The target is a Nitrospirota protein containing a surface-adhesin protein E-like domain, and the sequence used here may be only one domain of it.

Target sequence: MYDQGIQMTRLFLVAIVLLSSAPAYAEWVKVSDGDEVGRTVYVNPATIRRNSNLVKMWQLYDYKTVQTVGGTRFLTAEEQWEFDCAEERGRVLALKEFSGNMASGTMVYTNSEVGKWVPIMPGTTGQTVWNVACRKD

The site lies across several beta strands and their neighboring loops, and the binder is a nanobody (VHH) of 118 residues.

Starting design: QLQLVESGGGLVQAGGSLRLSCTASGSVYAMGWFRQGPGKEREFVASIRWSDGSAYYADSVKGRFTISRDNAKNTLYLQMNSLKSEDTAVYYCAALTRSRGSDLTAHWGKGTRVTVSS

Predicted complex (target, then binder):
């Protein structure tokens, strides 16, 4: 009788732990609020992929007002960047734009053309995101 | 295409001063100065965020160099004081412009030579 009670308690605790741990890996983390174009900047550390000095990470820009570029209207841009932690530079790998805030609504634009390398210029959002990707405290 | 027009380089004795300027032909997200000394890689000197004028400096120039902007003239300045022989380099104006999303494009001036003699 005692062993059956313990086994049921152990199974219940395992189920609770599994349910509580599932959402943590998809969370956007705010790293800037109200930058130069009225947007909030987020990064997703769970998307970090490292290969030597090269680090890929997804970031998100959430806009207070509708942006219009090339006839496309959006409130969210998600970008994958590749950072070179040794030479302090970055480039875009992918862009997605969404009609709603925080990637809600529909995807209204996507582009996977790899951008040119740009220097990380201090005082820019690029430096803030680079510091997260390259672990500069 | 964004154009950057630099001026102000020259020959100066150690301890002297020079002022560099760079005018951009269009809207910029950030501007700054980089330099390349003889036999060295290009290195950051100073930058300014265009939206609020916040300035940033390499440790080697803090207290001697001052970056500033004239927003109405779309012009970047670098006041270089207490110049040292180690400051001898070609100085490049750099600008970042925003393309779609945060895909930033770097633009470079042709450079202006600064020579500091002893």
């Amino acid at each position: 009788m005692y062993d059956q009670g313990i086994q049921m308690t152990r199974l219940f605790l395992v189920a609770i732990v599994l349910l509580s741990s599932a959402p943590a890996y998809a969370e956007w983390v705010k790293v800037s609020d109200g930058d130069e174009v009225g947007r909030t900047v987020y990064v997703n550390p769970a998307t970090i992929r490292r290969n030597s000095n090269l680090v890929k990470m997804w970031q998100l820009y959430d806009y207070k007002t509708v942006q219009t570029v090339g006839g496309t209207r959006f409130l969210t841009a998600e970008e994958q960047w590749e950072f070179d932690c040794a030479e302090e530079r970055g480039r875009v790998l992918a862009l997605k734009e969404f009609s709603g805030n925080m990637a809600s609504g529909t995807m209204v634009y996507t582009n996977s053309e790899v951008g040119k390398w740009v220097p990380i210029m201090p005082g820019t959002t690029g430096q803030t995101v680079w510091n997260v990707a390259c672990r500069k405290d | 295409q964004l154009q950057l027009v630099e001026s102000g380089g020259g020959l100066v004795q150690a301890g002297g001063s020079l002022r560099l300027s760079c005018t951009a032909s269009g809207s910029v997200y950030a501007m700054g100065w980089f330099r390349q000394g003889p036999g060295k890689e290009r290195e950051f000197v100073a930058s300014i965020r265009w939206s609020d004028g916040s300035a940033y400096y390499a440790d080697s120039v803090k207290g001697r160099f001052t970056i500033s902007r004239d927003n109405a003239k779309n012009t970047l300045y670098l006041q270089m004081n207490s110049l040292k022989s180690e400051d001898t380099a070609v100085y490049y104006c750099a600008a970042l412009t925003r393309s779609r999303g945060s895909d930033l494009t770097a633009h470079w001036g042709k450079g202006t030579r600064v020579t500091v003699s002893s």

On the target, the strands present aromatic residues such as Tyr61, Trp81 and Tyr109, aliphatic ones such as Val92, Leu95 and Val118, and the charged Arg39, Glu79 and Glu97. The loops contribute Ser112 to Lys116 and Met121 to Gly123. Numbering runs sequentially along each chain and follows no antibody scheme. Nothing here has been measured: all structures and effects on binding are computed predictions. Each step makes a substitution in the best binder so far, called the parent.

Step 1 is R98L, in CDR3, the binder's third variable loop. Arg98 sits near another positive charge, target Arg39. Set against the parent, the variant's predicted affinity comes out about even. Leu98 rests against target Val37, and binder Gly101 and Ser102 gain hydrogen bonds to target Arg39, while binder Ser51 loses touch with target Glu36. The gains and losses may cancel, or the repulsion may cost little. The starting design remains the parent.

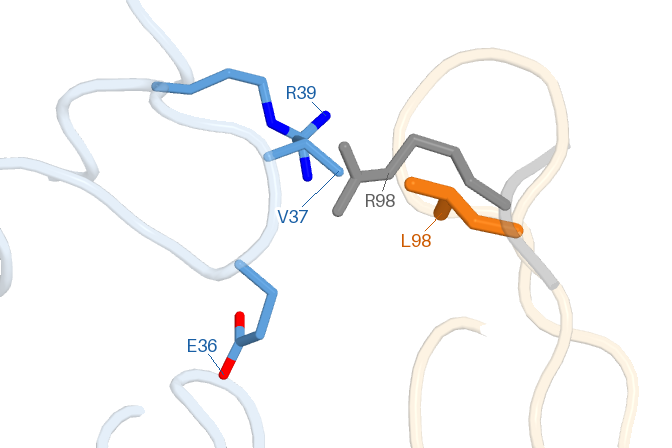
R98L beside target Glu36, Val37 and Arg39, with the old side chain in gray, the new one in orange and target residues in blue. These views use one predicted model apiece and draw its polar contacts as dashes; the discussion ignores those that don't recur across predictions.

Step 2, S47R, replaces a serine at the edge of CDR2 that hydrogen-bonds to the backbone of target Pro122. Predicted binding goes down sharply. The variant cannot be placed reliably on the target, so there are no new contacts to read. A long, charged side chain probably does not fit so close to the target loop, and the serine stays.

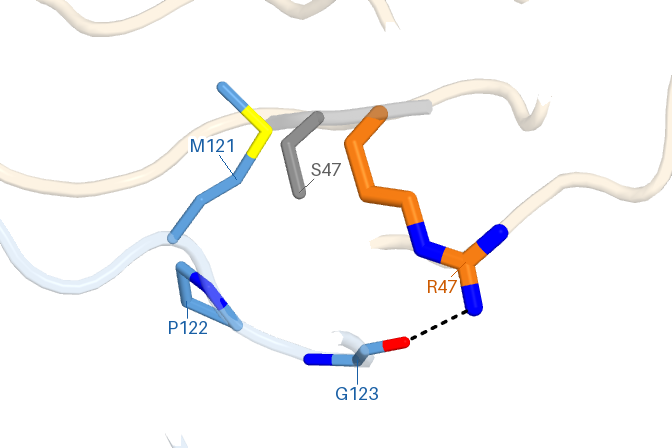
S47R with target Met121, Pro122 and Gly123.

Step 3 is D103I, at a CDR3 aspartate that lies against target Val92. The predicted consequence is stronger binding. Ile103 touches the same valine, while binder Ser102 trades a hydrogen bond to target Glu79 for one to target Arg39. A carboxylate pays to shed water beside a hydrophobic residue, so isoleucine is plausibly the better neighbor. This variant becomes the parent.

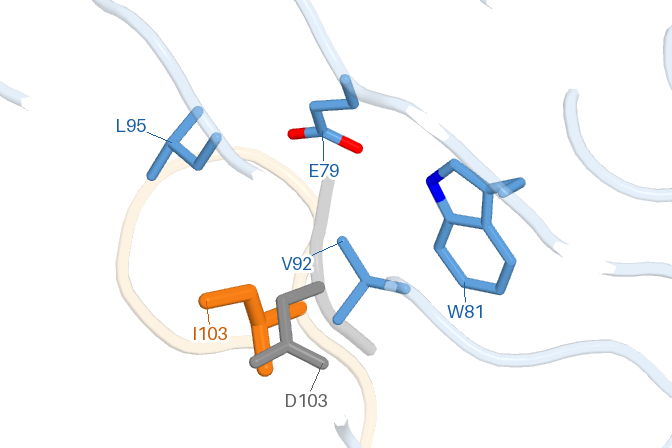
D103I among target Glu79, Trp81, Val92 and Leu95.

Step 4, Y56L, changes a tyrosine flanking CDR2 that lies over target Pro122 and Gly123. The resulting binder is expected to be far looser than the parent, and no dependable bound arrangement emerges. A flat aromatic ring stacks well on proline and on the exposed backbone of glycine, which a branched leucine probably cannot imitate. The binder keeps Tyr56.

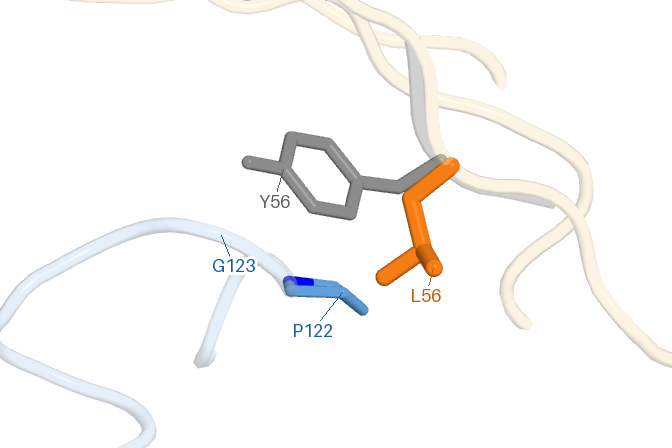
Y56L laid onto the parent's pose, with target Pro122 and Gly123.

Step 5 is R100S, in CDR3. Binder Arg100 forms a salt bridge with target Glu97, hydrogen-bonds to target Thr72 and the Val69 backbone, and lies against target Val69, Leu95 and Tyr109. The sequence containing R100S is predicted to bind far more loosely, and its position on the target is uncertain. Serine is presumably too short to reach these partners, and it has no charge to offer. The parent stands.

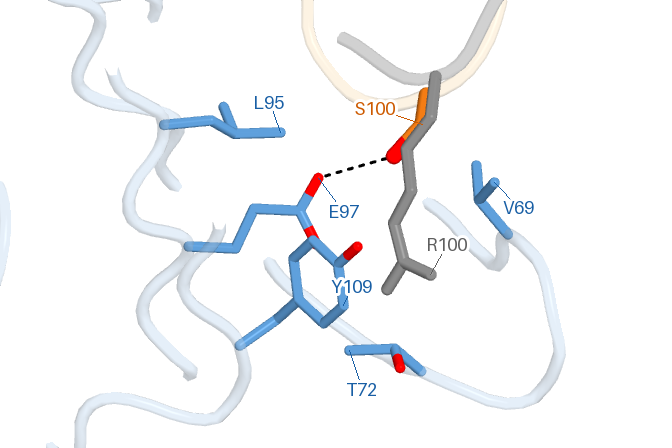
R100S with target Val69, Thr72, Leu95, Glu97 and Tyr109.

Step 6, R100N, puts a neutral amide in place of the same arginine, the partner of target Glu97. The variant's computed affinity comes out far behind the parent's, with no trustworthy model of the complex. Asparagine can donate hydrogen bonds, but that seems insufficient without arginine's reach and charge. It is not kept.

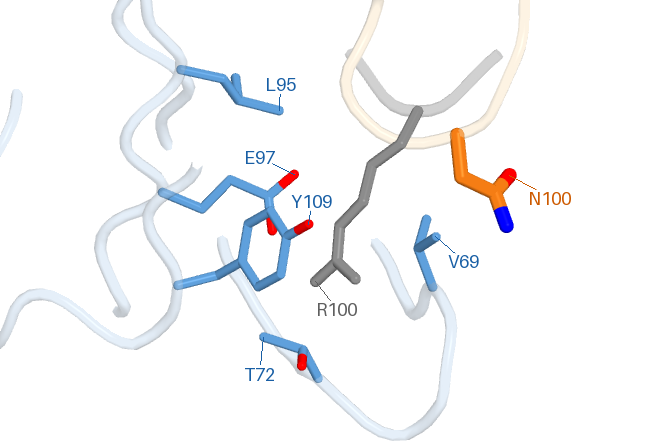
R100N superimposed on the parent's pose, near target Val69, Thr72 and Glu97.

Step 7 is R100T, which sets a hydroxyl and a methyl group where arginine meets both polar and nonpolar target residues. Modelled binding drops steeply, and the way the variant docks is unresolved. Threonine's mixed character probably sits too close to the backbone to serve either set of partners. The parent is unchanged.

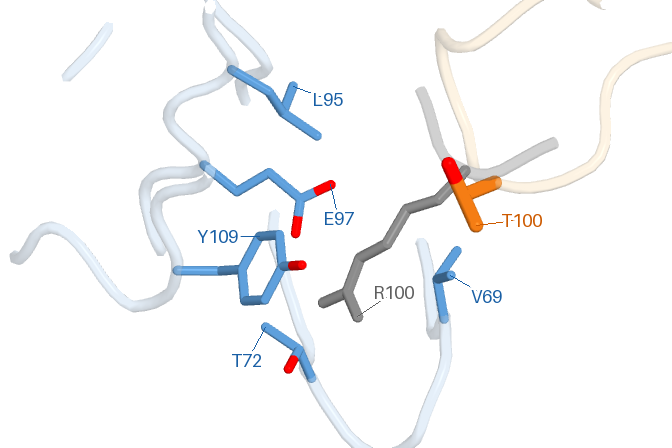
R100T facing target Val69, Thr72, Leu95, Glu97 and Tyr109.

Step 8, R100W, brings a large aromatic ring to the place where arginine touches target Val69, Leu95 and Tyr109. The consequence is greatly weakened predicted binding, without a reliable structure. Size alone appears not to be enough, since the rigid, neutral indole cannot form a salt bridge. The substitution is dropped.

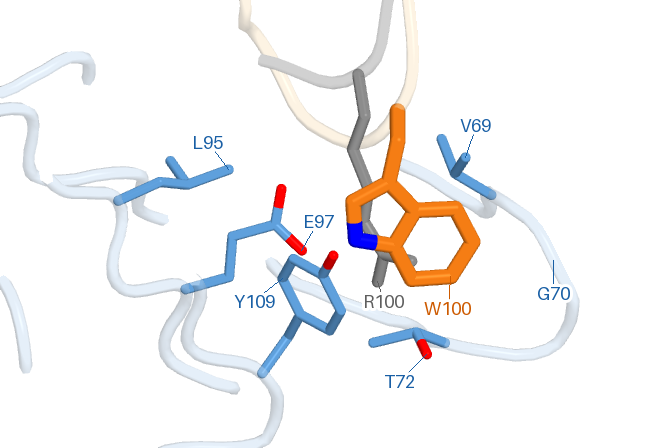
R100W with target Val69, Gly70, Thr72, Leu95, Glu97 and Tyr109.

Step 9 is R100L, exchanging the arginine and its links to target Thr72 and Glu97 for a pure hydrocarbon. This binder is expected to be much looser than the parent, and it finds no convincing placement. Small, polar, aromatic and aliphatic replacements all fare badly, which suggests that the site needs length, positive charge and hydrogen-bond donors together. The binder retains Arg100.

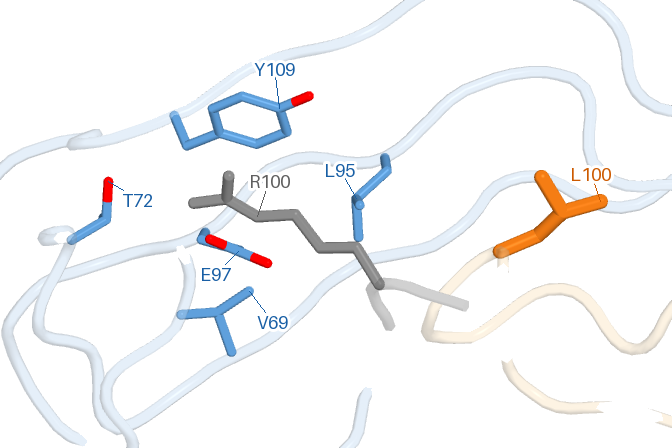
R100L laid onto the parent's pose, beside target Val69, Leu95, Glu97 and Tyr109.

Step 10, Y29E, moves to CDR1, where the parent's tyrosine only grazes target Glu36, Thr124 and Thr125. The sequence containing Y29E is predicted to bind more loosely. Glu29 holds no consistent contact with the target, although binder Ala106 gains one with target Pro119. An acid near target Glu36 may be repelled, but such faint contacts do not settle the cause. The tyrosine stays.

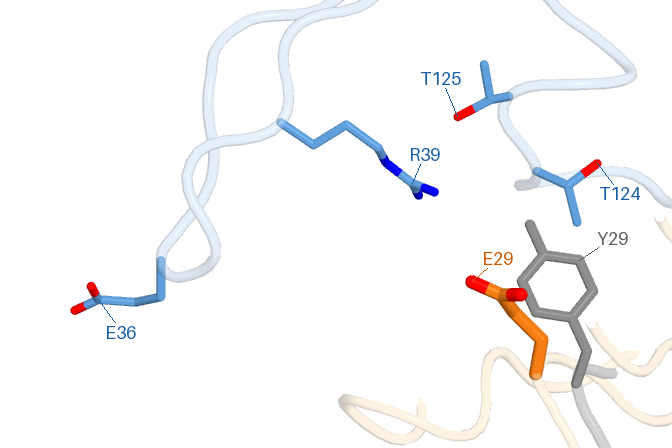
Y29E with target Glu36, Arg39, Thr124 and Thr125.

Step 11 is I103Y, at the isoleucine resting on target Val92. Against the parent, predicted affinity comes out ahead. Tyr103 keeps that contact, extends to target Leu95, Asn111, Glu113 and Gly115, and hydrogen-bonds to the backbones of Asn111 and Glu113. Binder Ser102 switches a hydrogen bond from target Arg39 back to Glu79 and meets target Trp81. Binder Phe34 and Arg100 lose contact with target Pro119 and Leu95, respectively. The ring likely covers the hydrophobic patch while the hydroxyl anchors it to the backbone beyond. This variant is the new parent.

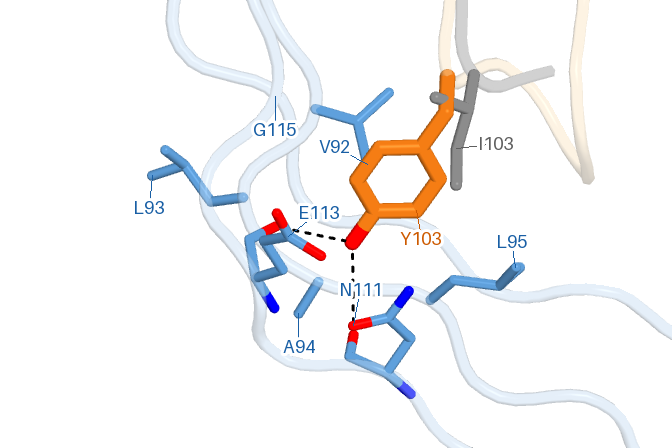
I103Y among target Val92, Leu95, Asn111, Glu113 and Gly115.

Step 12, L104D, alters the next CDR3 residue, a leucine in contact with target Val118. Computed binding goes down. Asp104 merely brushes target Trp81 and Val118. Binder Phe34 and Ala106 gain contact with target Pro119, but binder Leu96, Ser102 and Tyr103 lose their respective links to target Val118, Tyr61 and Gly115. A charge on this nonpolar surface probably sacrifices packing and unsettles the loop, and the leucine is retained.

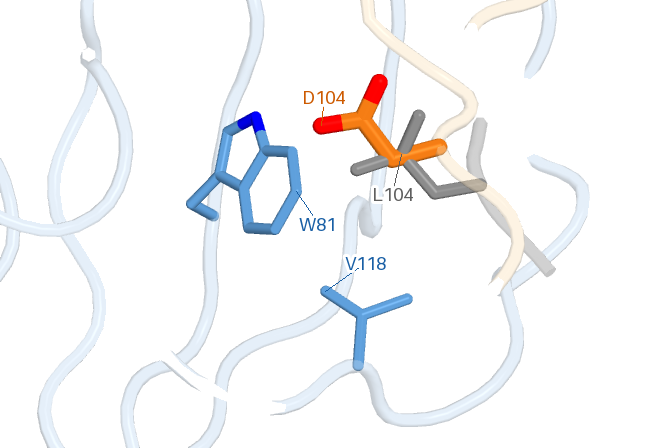
L104D beside target Trp81 and Val118.

Step 13 is S102L. This CDR3 serine hydrogen-bonds to target Tyr61 and Glu79 and touches target Trp81. The predicted consequence is roughly preserved binding. Leu102 presses against both aromatic rings and keeps the hydrogen bond from its own backbone to target Glu79. Binder Tyr29 also gains contact with target Thr124, and binder Arg100 with target Leu95. Packing seems to compensate for the lost side-chain hydrogen bonds, and the parent stays as it is.

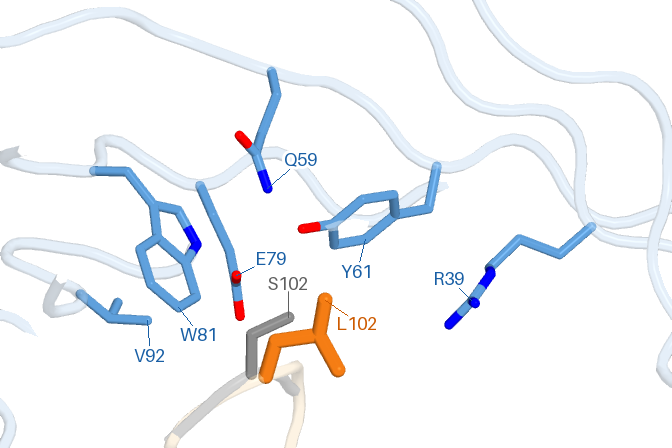
S102L with target Arg39, Gln59, Tyr61, Glu79, Trp81 and Val92.

Step 14, A94L, is at the base of CDR3, where alanine scarcely reaches target Met121. This binder is expected to be tighter than the parent. Leu94 settles against target Pro119 and Met121, while binder Ala106 loses contact with target Val118. The longer side chain probably fills space beside these nonpolar residues that alanine leaves open. Leu94 is carried forward with Tyr103 in the new parent.

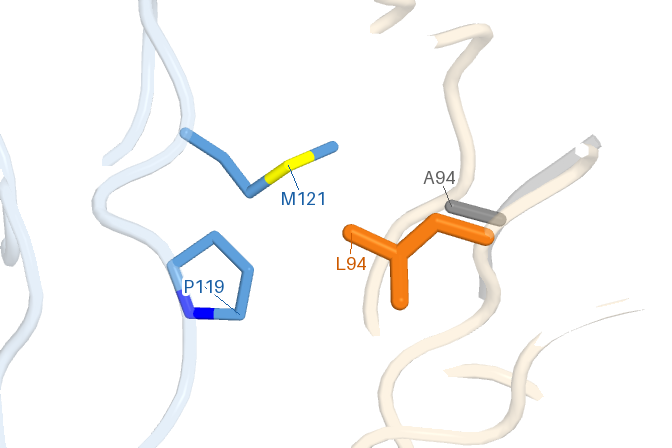
A94L next to target Pro119 and Met121.

Step 15 is Y103D, restoring the original aspartate where tyrosine spans target Val92, Leu95 and the stretch around Glu113. The sequence containing Y103D is predicted to bind more loosely. Asp103 touches only target Val92, and binder Ser102 loses a hydrogen bond to target Glu79 and its packing with Trp81. Contacts gained elsewhere, including binder Ser47 with target Met121, do not make up the difference. The reversal supports the idea that this patch prefers a broad, uncharged side chain, and the tyrosine stays.

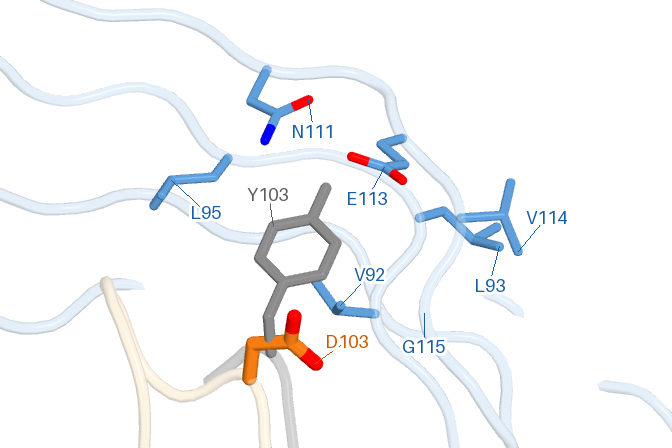
Y103D with target Val92, Leu95, Asn111, Glu113 and Gly115.

Step 16, S51R, changes a CDR2 serine that has no lasting contact with the target in the parent. Modelled affinity comes out about even. Arg51 hydrogen-bonds to the backbone of target Asp35 and lies along target Glu36, while target Met121 gains binder Ser47 as a neighbor and loses binder Phe34. Contacts at the rim may only repay the cost of ordering a flexible side chain. The substitution is not adopted.

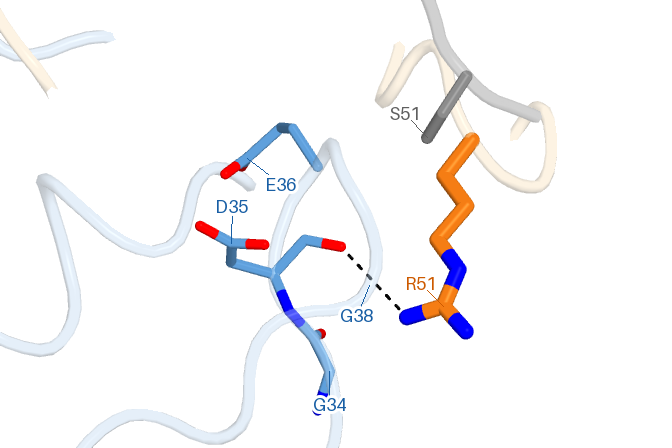
S51R near target Gly34, Asp35, Glu36 and Gly38.

Step 17 applies S102L to the parent that now carries Leu94, in which the serine still bonds to target Tyr61 and Glu79 and touches Trp81. Predicted binding stays about where it is. Leu102 again meets both rings and keeps its backbone hydrogen bond, while binder Arg100 and Ala106 pick up target Leu95 and Val118, respectively. Trading polar contacts for nonpolar ones here appears neutral in both backgrounds, and the serine remains.

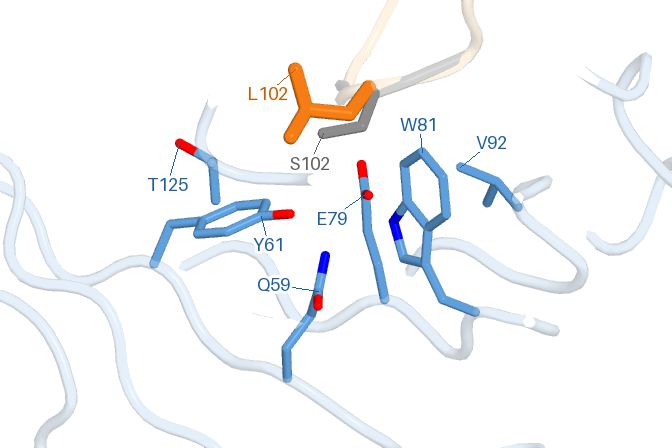
S102L with target Gln59, Tyr61, Glu79, Trp81, Val92 and Thr125.

Step 18, S47G, removes the side chain that hydrogen-bonds to the backbone of target Pro122. The computed consequence is essentially preserved binding. Gly47 makes only glancing contact with target Met121, which binder Phe44 now touches. The hydrogen bond thus seems dispensable, and the trouble with arginine here more likely comes from its bulk or charge. The parent is kept.

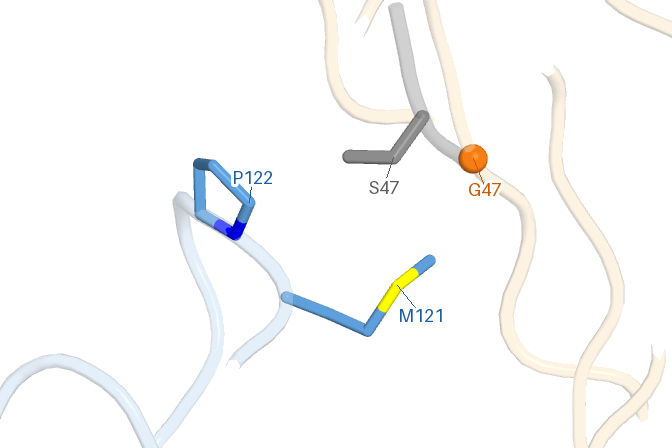
S47G beside target Met121 and Pro122.

The best design overall is the one from step 14, A94L+D103Y relative to the start. It is predicted to bind far better than the starting nanobody, and its interface is modelled with confidence.

Final design: QLQLVESGGGLVQAGGSLRLSCTASGSVYAMGWFRQGPGKEREFVASIRWSDGSAYYADSVKGRFTISRDNAKNTLYLQMNSLKSEDTAVYYCLALTRSRGSYLTAHWGKGTRVTVSS

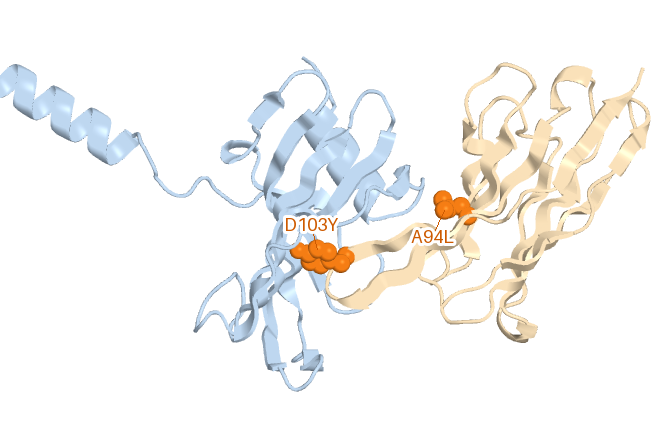
The whole final complex, with the target in pale blue, the binder in pale orange and the side chains changed by A94L+D103Y as orange spheres.

For this target, the predictions favor a binder whose CDR3 carries much of the interface. Binder position 100 calls for arginine, which reaches target Glu97, Thr72 and Val69. Position 103 does best with tyrosine, ahead of isoleucine and then aspartate, apparently because it combines packing around target Val92 and Leu95 with hydrogen bonds to the target backbone. Leucines at binder positions 94 and 104 suit the nonpolar run of target Val118, Pro119 and Met121. Outside CDR3, target Pro122 and Gly123 are best met by the ring of binder Tyr56, with a small residue at binder position 47.

There is more freedom at binder position 102, where serine and leucine do about equally well, and neither leucine at 98 nor arginine at 51 brings a clear predicted gain. The predictions argue against replacing binder Arg100, exchanging the ring at 56 for leucine, crowding position 47 with arginine, and placing acidic side chains at 29, 103 or 104.